A phenylalanine set in an acidic loop is the most distinctive residue of this site on the target, a carrier domain-containing protein from Pseudoalteromonas. Beside it, helices present methionines and other hydrophobic side chains to a 92-residue minibinder. Every structure, gain, loss and neutral result here is a computational estimate, not a measurement.

Target sequence: MSLARNIENTIYQTLIEKHGEDITNTINKDESLITAGLLDSMDFITMLMNLENTFDIDIDFEDVDPVSFTAINGLVKLLSEQENA

Starting binder sequence: PSPAELAKIALRNFLIQAFELGIKFAKAAIKYFEKVGDEELKKRAEDLLKQLEDLQKPFLGTDEGLEEFYKQFSAIFKQVMDIVVEIAKKQQ

Co-folded model of the target and the binder:
Amino acid sequence: MSLARNIENTIYQTLIEKHGEDITNTINKDESLITAGLLDSMDFITMLMNLENTFDIDIDFEDVDPVSFTAINGLVKLLSEQENA
Amino acid sequence: PSPAELAKIALRNFLIQAFELGIKFAKAAIKYFEKVGDEELKKRAEDLLKQLEDLQKPFLGTDEGLEEFYKQFSAIFKQVMDIVVEIAKKQQ
Repeated sequence: MSLARNIENTIYQTLIEKHGEDITNTINKDESLITAGLLDSMDFITMLMNLENTFDIDIDFEDVDPVSFTAINGLVKLLSEQENA
Repeated sequence: PSPAELAKIALRNFLIQAFELGIKFAKAAIKYFEKVGDEELKKRAEDLLKQLEDLQKPFLGTDEGLEEFYKQFSAIFKQVMDIVVEIAKKQQ
């Protein structure tokens, strides 16, 4: 599996653990997880820590639109570009 | 070390990592607000970053200090996230 797919799956597992499997039917991958009410701020930072540890990434937010990485698609793109991009 | 001591070590390590990520995220928000020219959001983010940076002193304290740090960090970081979401609306 690609790194991007593995990152996305890990994000989905975070959401499933919090909300149950049915959440996958309502997810908009371009909408902020905060605005959608799926994660609060502490949930989000905890998820970022898990992603850093799981994929051995030191997240670099420089010159990236911070709004985009609160959504699944933007976060996956950011992280997959930093590890092997 | 006892189970209780191990739990406190884990909580401290969690908060240290969360704090470091929170600082990096707040700095990215400031830089982005500067790039797009939103001085109001930039000033708000700079104030929140300063509040985050001032939290380090309770870390050195007791177990009560760790709980107070968590409470204050979460309140401040929520505000950081709120202004990040706010800029999303302006980019429509």

Binder helix 1 runs across target M49, E52 and the loop phenylalanine, F61, while helix 3 covers target I34, M42, I45 and V67. Each trial mutates the parent sequence, the best design so far, and only improvements are carried forward.

## Trial 1: F73R

Binder F73, in helix 3, rests against target M42. Swapping in F73R is predicted to leave a far weaker binder. Arginine still reaches M42, but binder Y70 loses that residue and binder L21 loses target I45. A charge is probably costly on this hydrophobic patch.

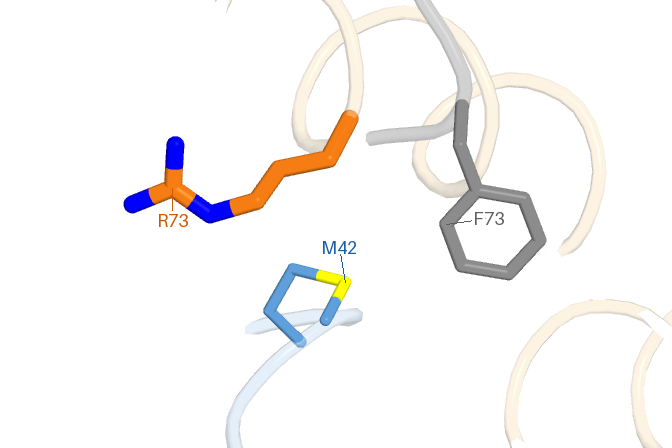
F73R beside target M42, with the old side chain gray, the new one orange and target residues blue. Dashes in these pictures mark polar contacts in a single prediction; the text counts only contacts that most of the models share.

## Trial 2: Q17R+G22A

In helix 1, Q17 touches target M49 and hydrogen-bonds to E52 and N53, while G22 grazes target I45. With Q17R+G22A, the modelled grip is about as tight as that of the parent sequence. R17 trades the hydrogen bonds for a salt bridge to E52, apparently an even exchange, and A22 stays marginal.

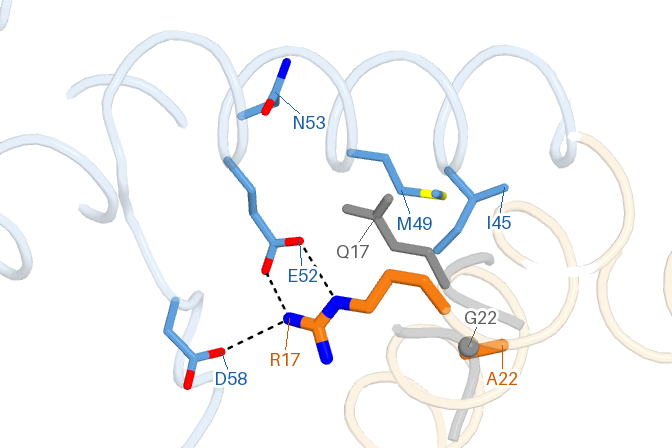
Q17R+G22A with target I45, M49, E52 and N53.

## Trial 3: A88E

Binder A88, late in helix 3, contacts target V67. The prediction for A88E is likely no change. Glutamate keeps that contact and hydrogen-bonds to target T35, which may only repay the cost of shedding water.

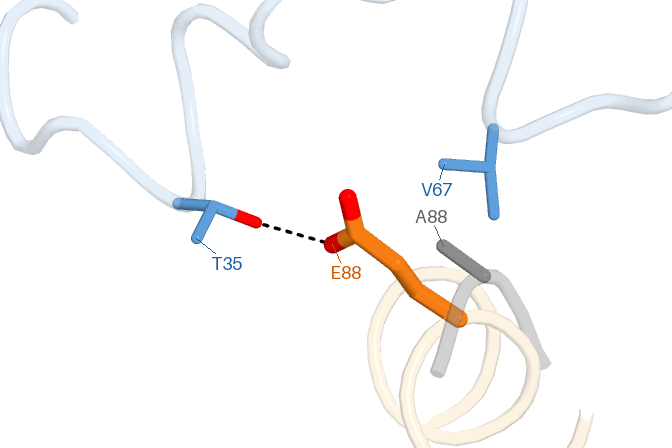
A88E with target T35 and V67.

## Trial 4: K78R

K78, in helix 3, just brushes target S41. Once K78R is in the sequence, computed affinity is essentially unchanged. Arginine keeps the same charge and the same faint contact.

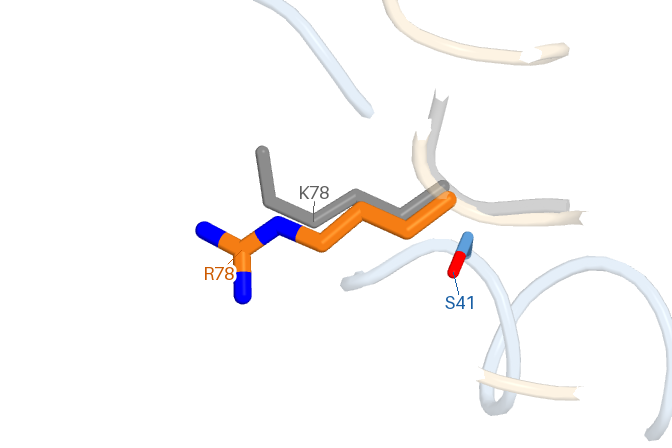
K78R near target S41.

## Trial 5: F25I

F25, in helix 1, lies against target F61, P66 and F69. F25I is expected to strengthen the complex, and it joins the parent sequence. Isoleucine retains F61 and F69, while binder I87 picks up P66; binder A28 and V84 lose target F61 and V67, respectively. The smaller, branched side chain may fit more easily between the aromatic rings.

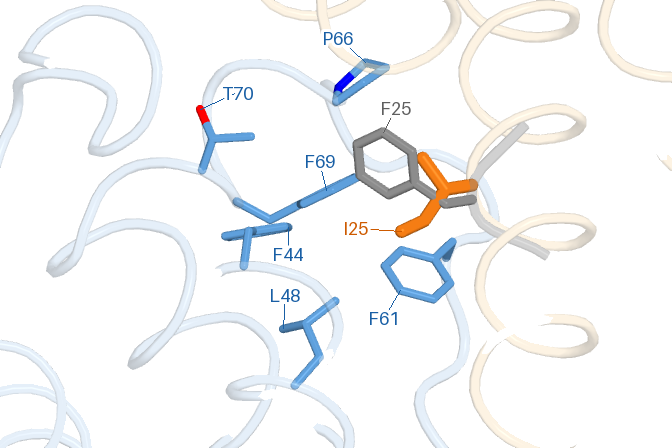
F25I among target F61, P66 and F69.

## Trial 6: F14M

Binder F14, in helix 1, covers target T46 and M49. Swapping in F14M gives an equally good binder in the model. Methionine only skims M49, while binder K31 gains a salt bridge to target D63. The ring seems dispensable here, unless that bridge offsets its loss.

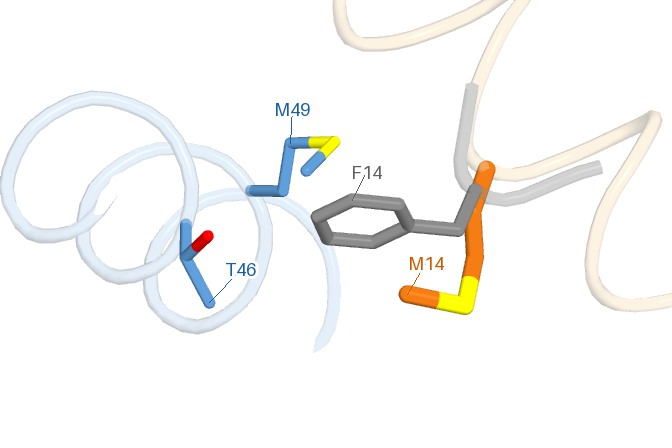
F14M with target T46 and M49.

## Trial 7: A18M+K24W

In helix 1, A18 grazes target I45 and M49, and K24 pairs with target D58 while lying along F61. With A18M+K24W, the predicted grip is far looser than that of the parent sequence. No reliable bound arrangement emerges, so contacts cannot explain the result. Added bulk and the lost charge pair are both plausible causes.

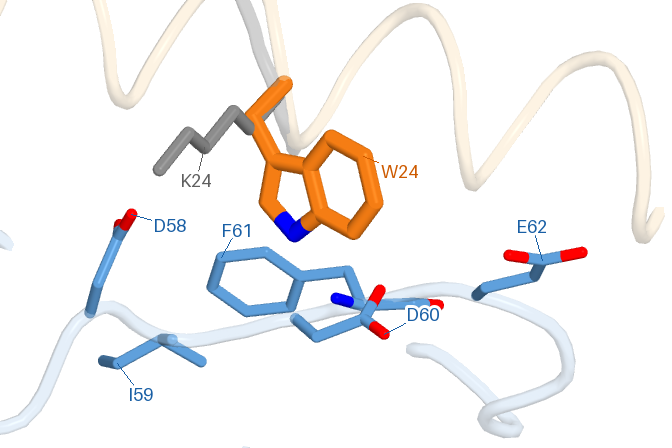
K24W, overlaid on the earlier design's pose, near target D58, I59 and F61.

## Trial 8: Q17M+V85W

Binder Q17 hydrogen-bonds to target E52 and N53, and V85, in helix 3, meets target I34. The forecast for Q17M+V85W is likely worse binding. M17 keeps only target M49, W85 contacts T35 instead of I34, and binder L21 loses target M49 and E52. Either the missing hydrogen bonds or the large ring could be responsible.

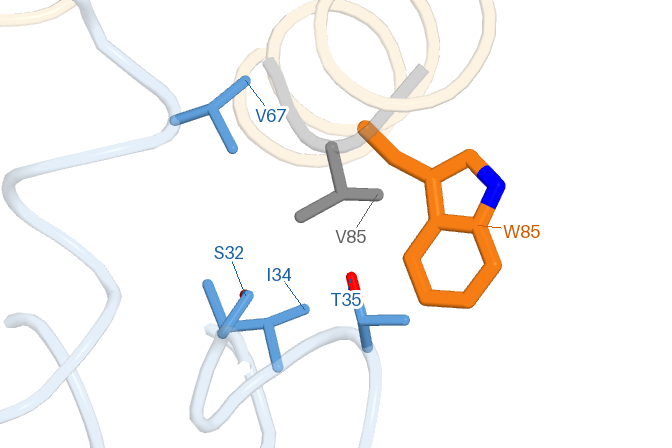
V85W with target I34, T35 and V67.

## Trial 9: I30V

I30, in helix 1, makes no lasting contact with the target. With I30V in place, predicted affinity stays about level. Valine is equally uninvolved, so one fewer carbon probably matters little.

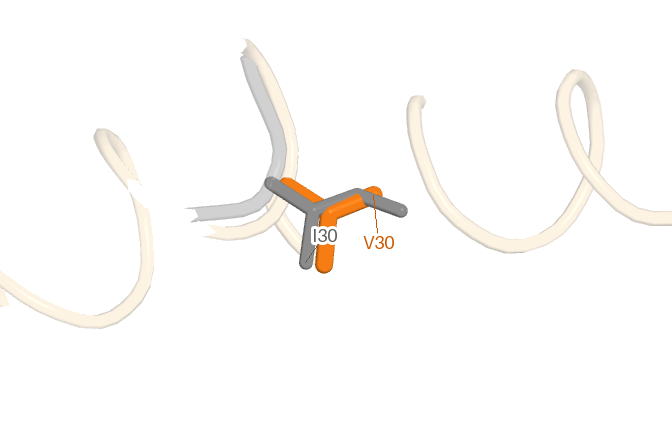
I30V, with no target residue close enough to draw.

## Trial 10: Q17R

Binder Q17 still engages target M49, E52 and N53. Q17R alone is expected to leave the complex about as stable. Arginine lies along M49 and hydrogen-bonds to its backbone, perhaps replacing what glutamine's bonds provide.

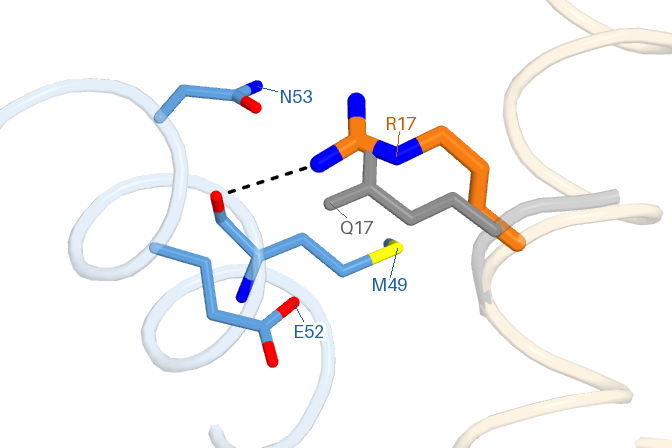
Q17R with target M49, E52 and N53.

## Trial 11: A18Q+Q91M

Binder A18 sits at the edge of target I45 and M49, and Q91, ending helix 3, brushes target D65 and V67. Swapping in A18Q+Q91M is predicted to leave a comparable binder. Q18 contacts both hydrophobic residues and hydrogen-bonds to target T46, while M91 disengages. Losses elsewhere, including the bond from binder Q17 to target E52, may cancel the gain.

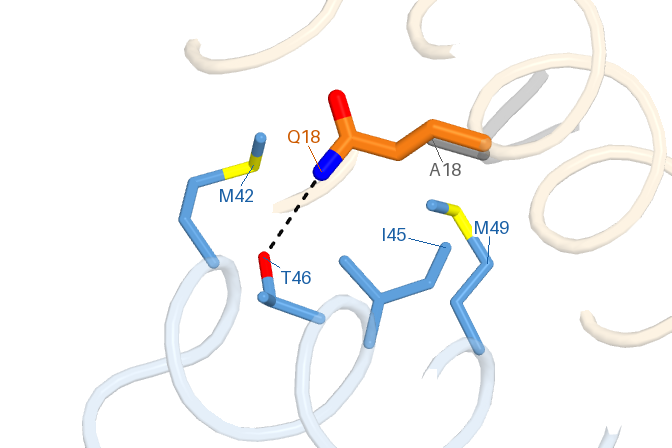
A18Q with target I45, T46 and M49.

## Trial 12: Q17R+F19L

Binder Q17 bonds to target E52 and N53, whereas nearby F19 has no consistent target partner. Once Q17R+F19L is made, the computed grip roughly matches that of the parent sequence. R17 forms a salt bridge with E52 and L19 stays off the interface, again suggesting an even trade of polar contacts.

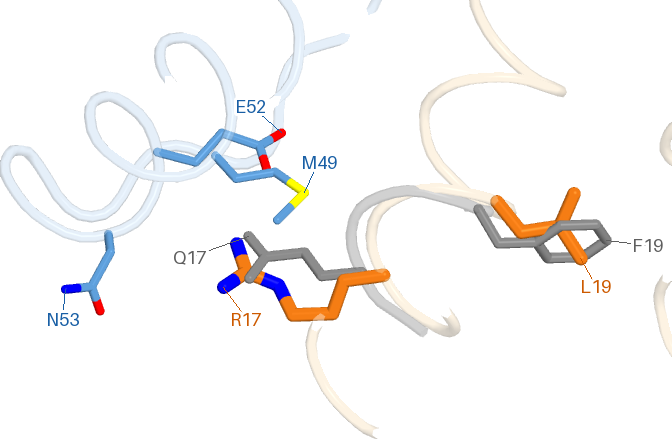
Q17R+F19L with target M49, E52 and N53.

## Trial 13: F14L+L21D

Binder F14 covers target T46 and M49, and L21, in helix 1, nestles among target I45, L48, M49, E52 and F61. For F14L+L21D, the model points to worse binding. L14 scarcely reaches M49, and D21 gives up leucine's contacts while placing a negative charge near E52. Since F14M is tolerated, aspartate is the likelier cause, though it is not tested alone.

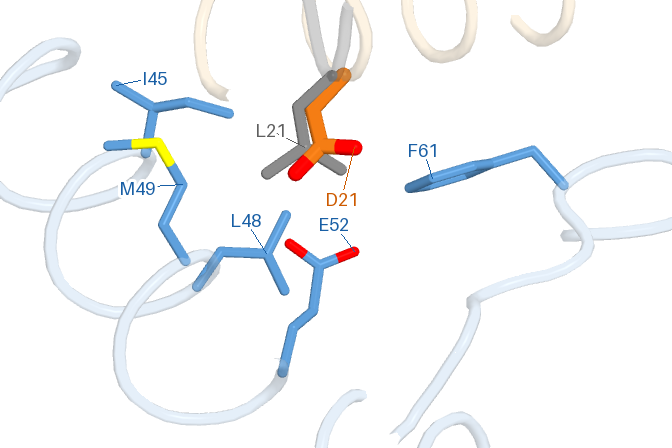
L21D among target I45, L48, M49, E52 and F61.

## Trial 14: K78R

Binder K78 still only skims target S41 in the parent sequence carrying F25I. Once K78R is introduced, modelled affinity is about the same. Arginine remains peripheral, and a new salt bridge from binder K31 to target D63 brings no evident benefit.

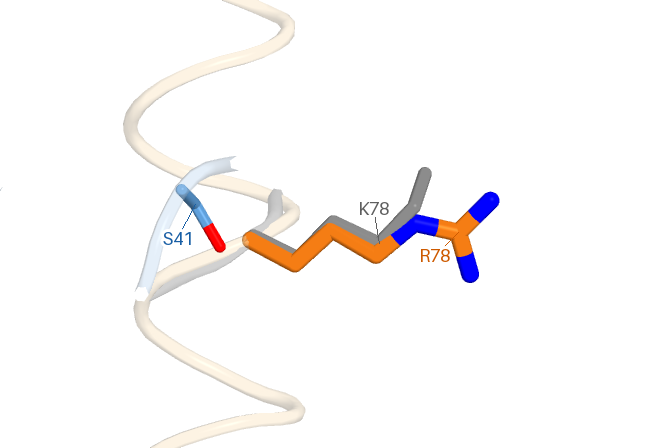
K78R beside target S41.

## Trial 15: E20R+V85P

E20, in helix 1, has no stable target contact, and binder V85 touches target I34. E20R+V85P is expected to strengthen the complex, and both mutations enter the parent sequence. R20 forms salt bridges with target E52 and D58, while P85 keeps I34. Binder A18 and A28 gain target I45 and F61, although Q17 loses its hydrogen bonds.

Reversing a negative charge beside two acidic residues is a plausible explanation. However, proline can bend a helix and may alter the fit, and neither mutation is tested alone.

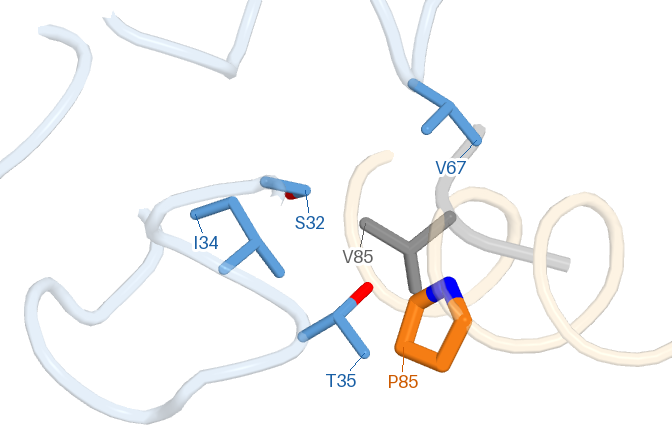
V85P with target I34, T35 and V67.

## Trial 16: A18I+M81H

Binder A18 now contacts target I45, and M81, in helix 3, sits among target I34, S41 and F44. Swapping in A18I+M81H yields a weaker predicted binder. I18 keeps I45, while H81 loses F44, touches target D40 and hydrogen-bonds to the L39 backbone. Binder I25 also loses target F69. Polar histidine may suit this pocket poorly, or isoleucine may crowd the interface.

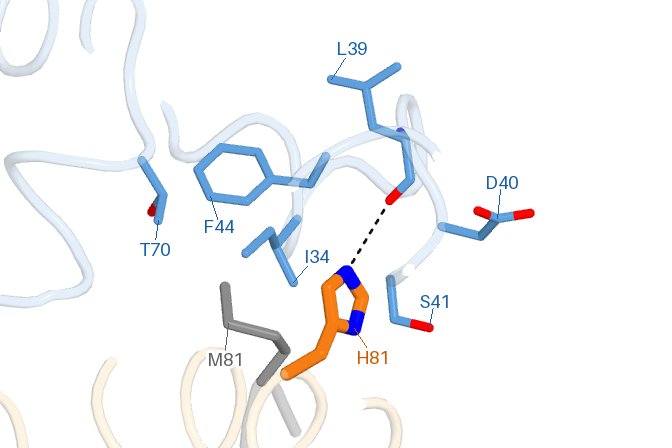
M81H with target I34, L39, D40, S41 and F44.

## Trial 17: K24F+S74F

Binder K24 engages target D58, F61 and the I59 backbone, and S74, in helix 3, touches target M42. With K24F+S74F, the expected grip is far looser than that of the parent sequence. F24 keeps only F61. F74 adds target I45, but binder F14 and A18 lose contacts on that same target helix. Lost polar anchoring, crowding or both could explain the drop.

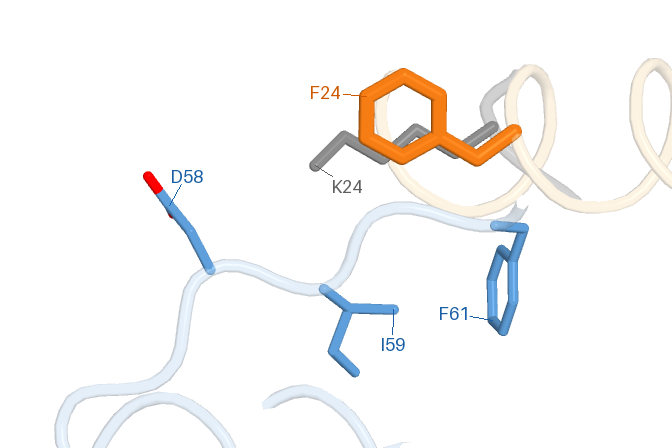
K24F with target D58, I59 and F61.

## Trial 18: Q17R

Binder Q17 now touches only target M49. The estimate for Q17R is likely no change in binding. Arginine adds a salt bridge to target E52 and a hydrogen bond to N53, but polar contacts from this position seem to count for little.

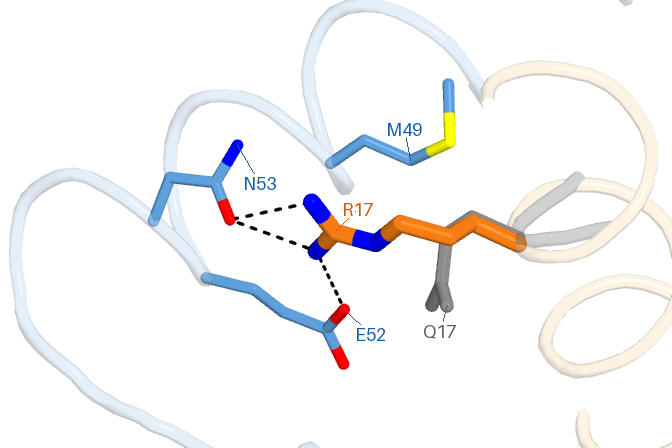
Q17R beside target M49, E52 and N53.

## Trial 19: A28S

A28, in helix 1, rests on target F61. Once A28S is in the sequence, predicted affinity holds roughly steady. Serine keeps the contact and hydrogen-bonds to the backbone of target F61 and E62, perhaps merely replacing bonds to water.

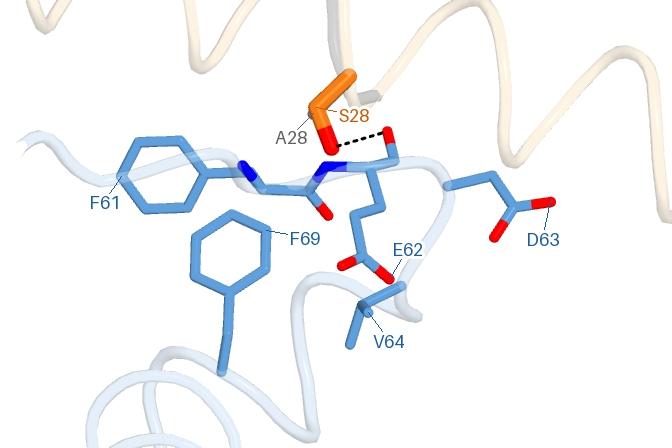
A28S with target F61, E62 and D63.

## What the predictions favor

The best design carries E20R+F25I+V85P. It is predicted to bind far better than the starting sequence, and its interface is modelled with confidence.

Final binder sequence: PSPAELAKIALRNFLIQAFRLGIKIAKAAIKYFEKVGDEELKKRAEDLLKQLEDLQKPFLGTDEGLEEFYKQFSAIFKQVMDIVPEIAKKQQ

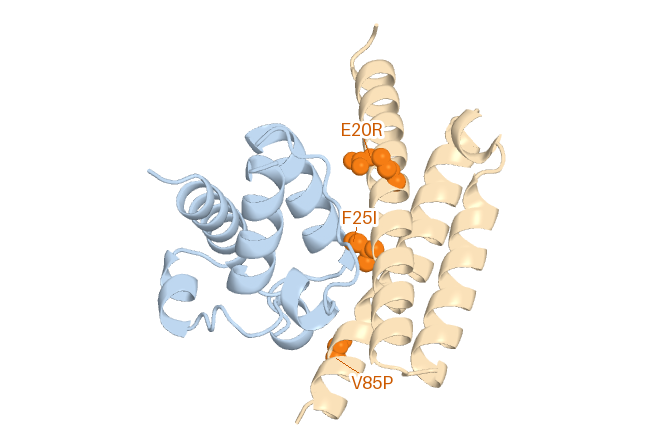
The final complex, with the target pale blue, the binder pale orange and side chains that differ from the start as orange spheres.

The predictions favor a hydrophobic center with side chains that fit the available space. On binder helix 1, L21 covers target I45, L48 and M49, and isoleucine outperforms phenylalanine at position 25, against target F61 and F69. On helix 3, aromatic Y70, F73 and F77 cover the target's M42 and I45 patch, while nonpolar M81, V84, P85 and I87 line target I34, F44, P66 and V67. At the acidic rim, the favored design sets basic R20 and K24 against target E52 and D58.

Charge in the hydrophobic center is disfavored, clearly at binder position 73 and probably at 21. Aromatic replacements for K24, histidine at 81 and tryptophan at 85 also appear in poorer variants, though always alongside a second mutation. Extra hydrogen bonds or salt bridges from binder positions 17, 28 and 88 bring no predicted gain.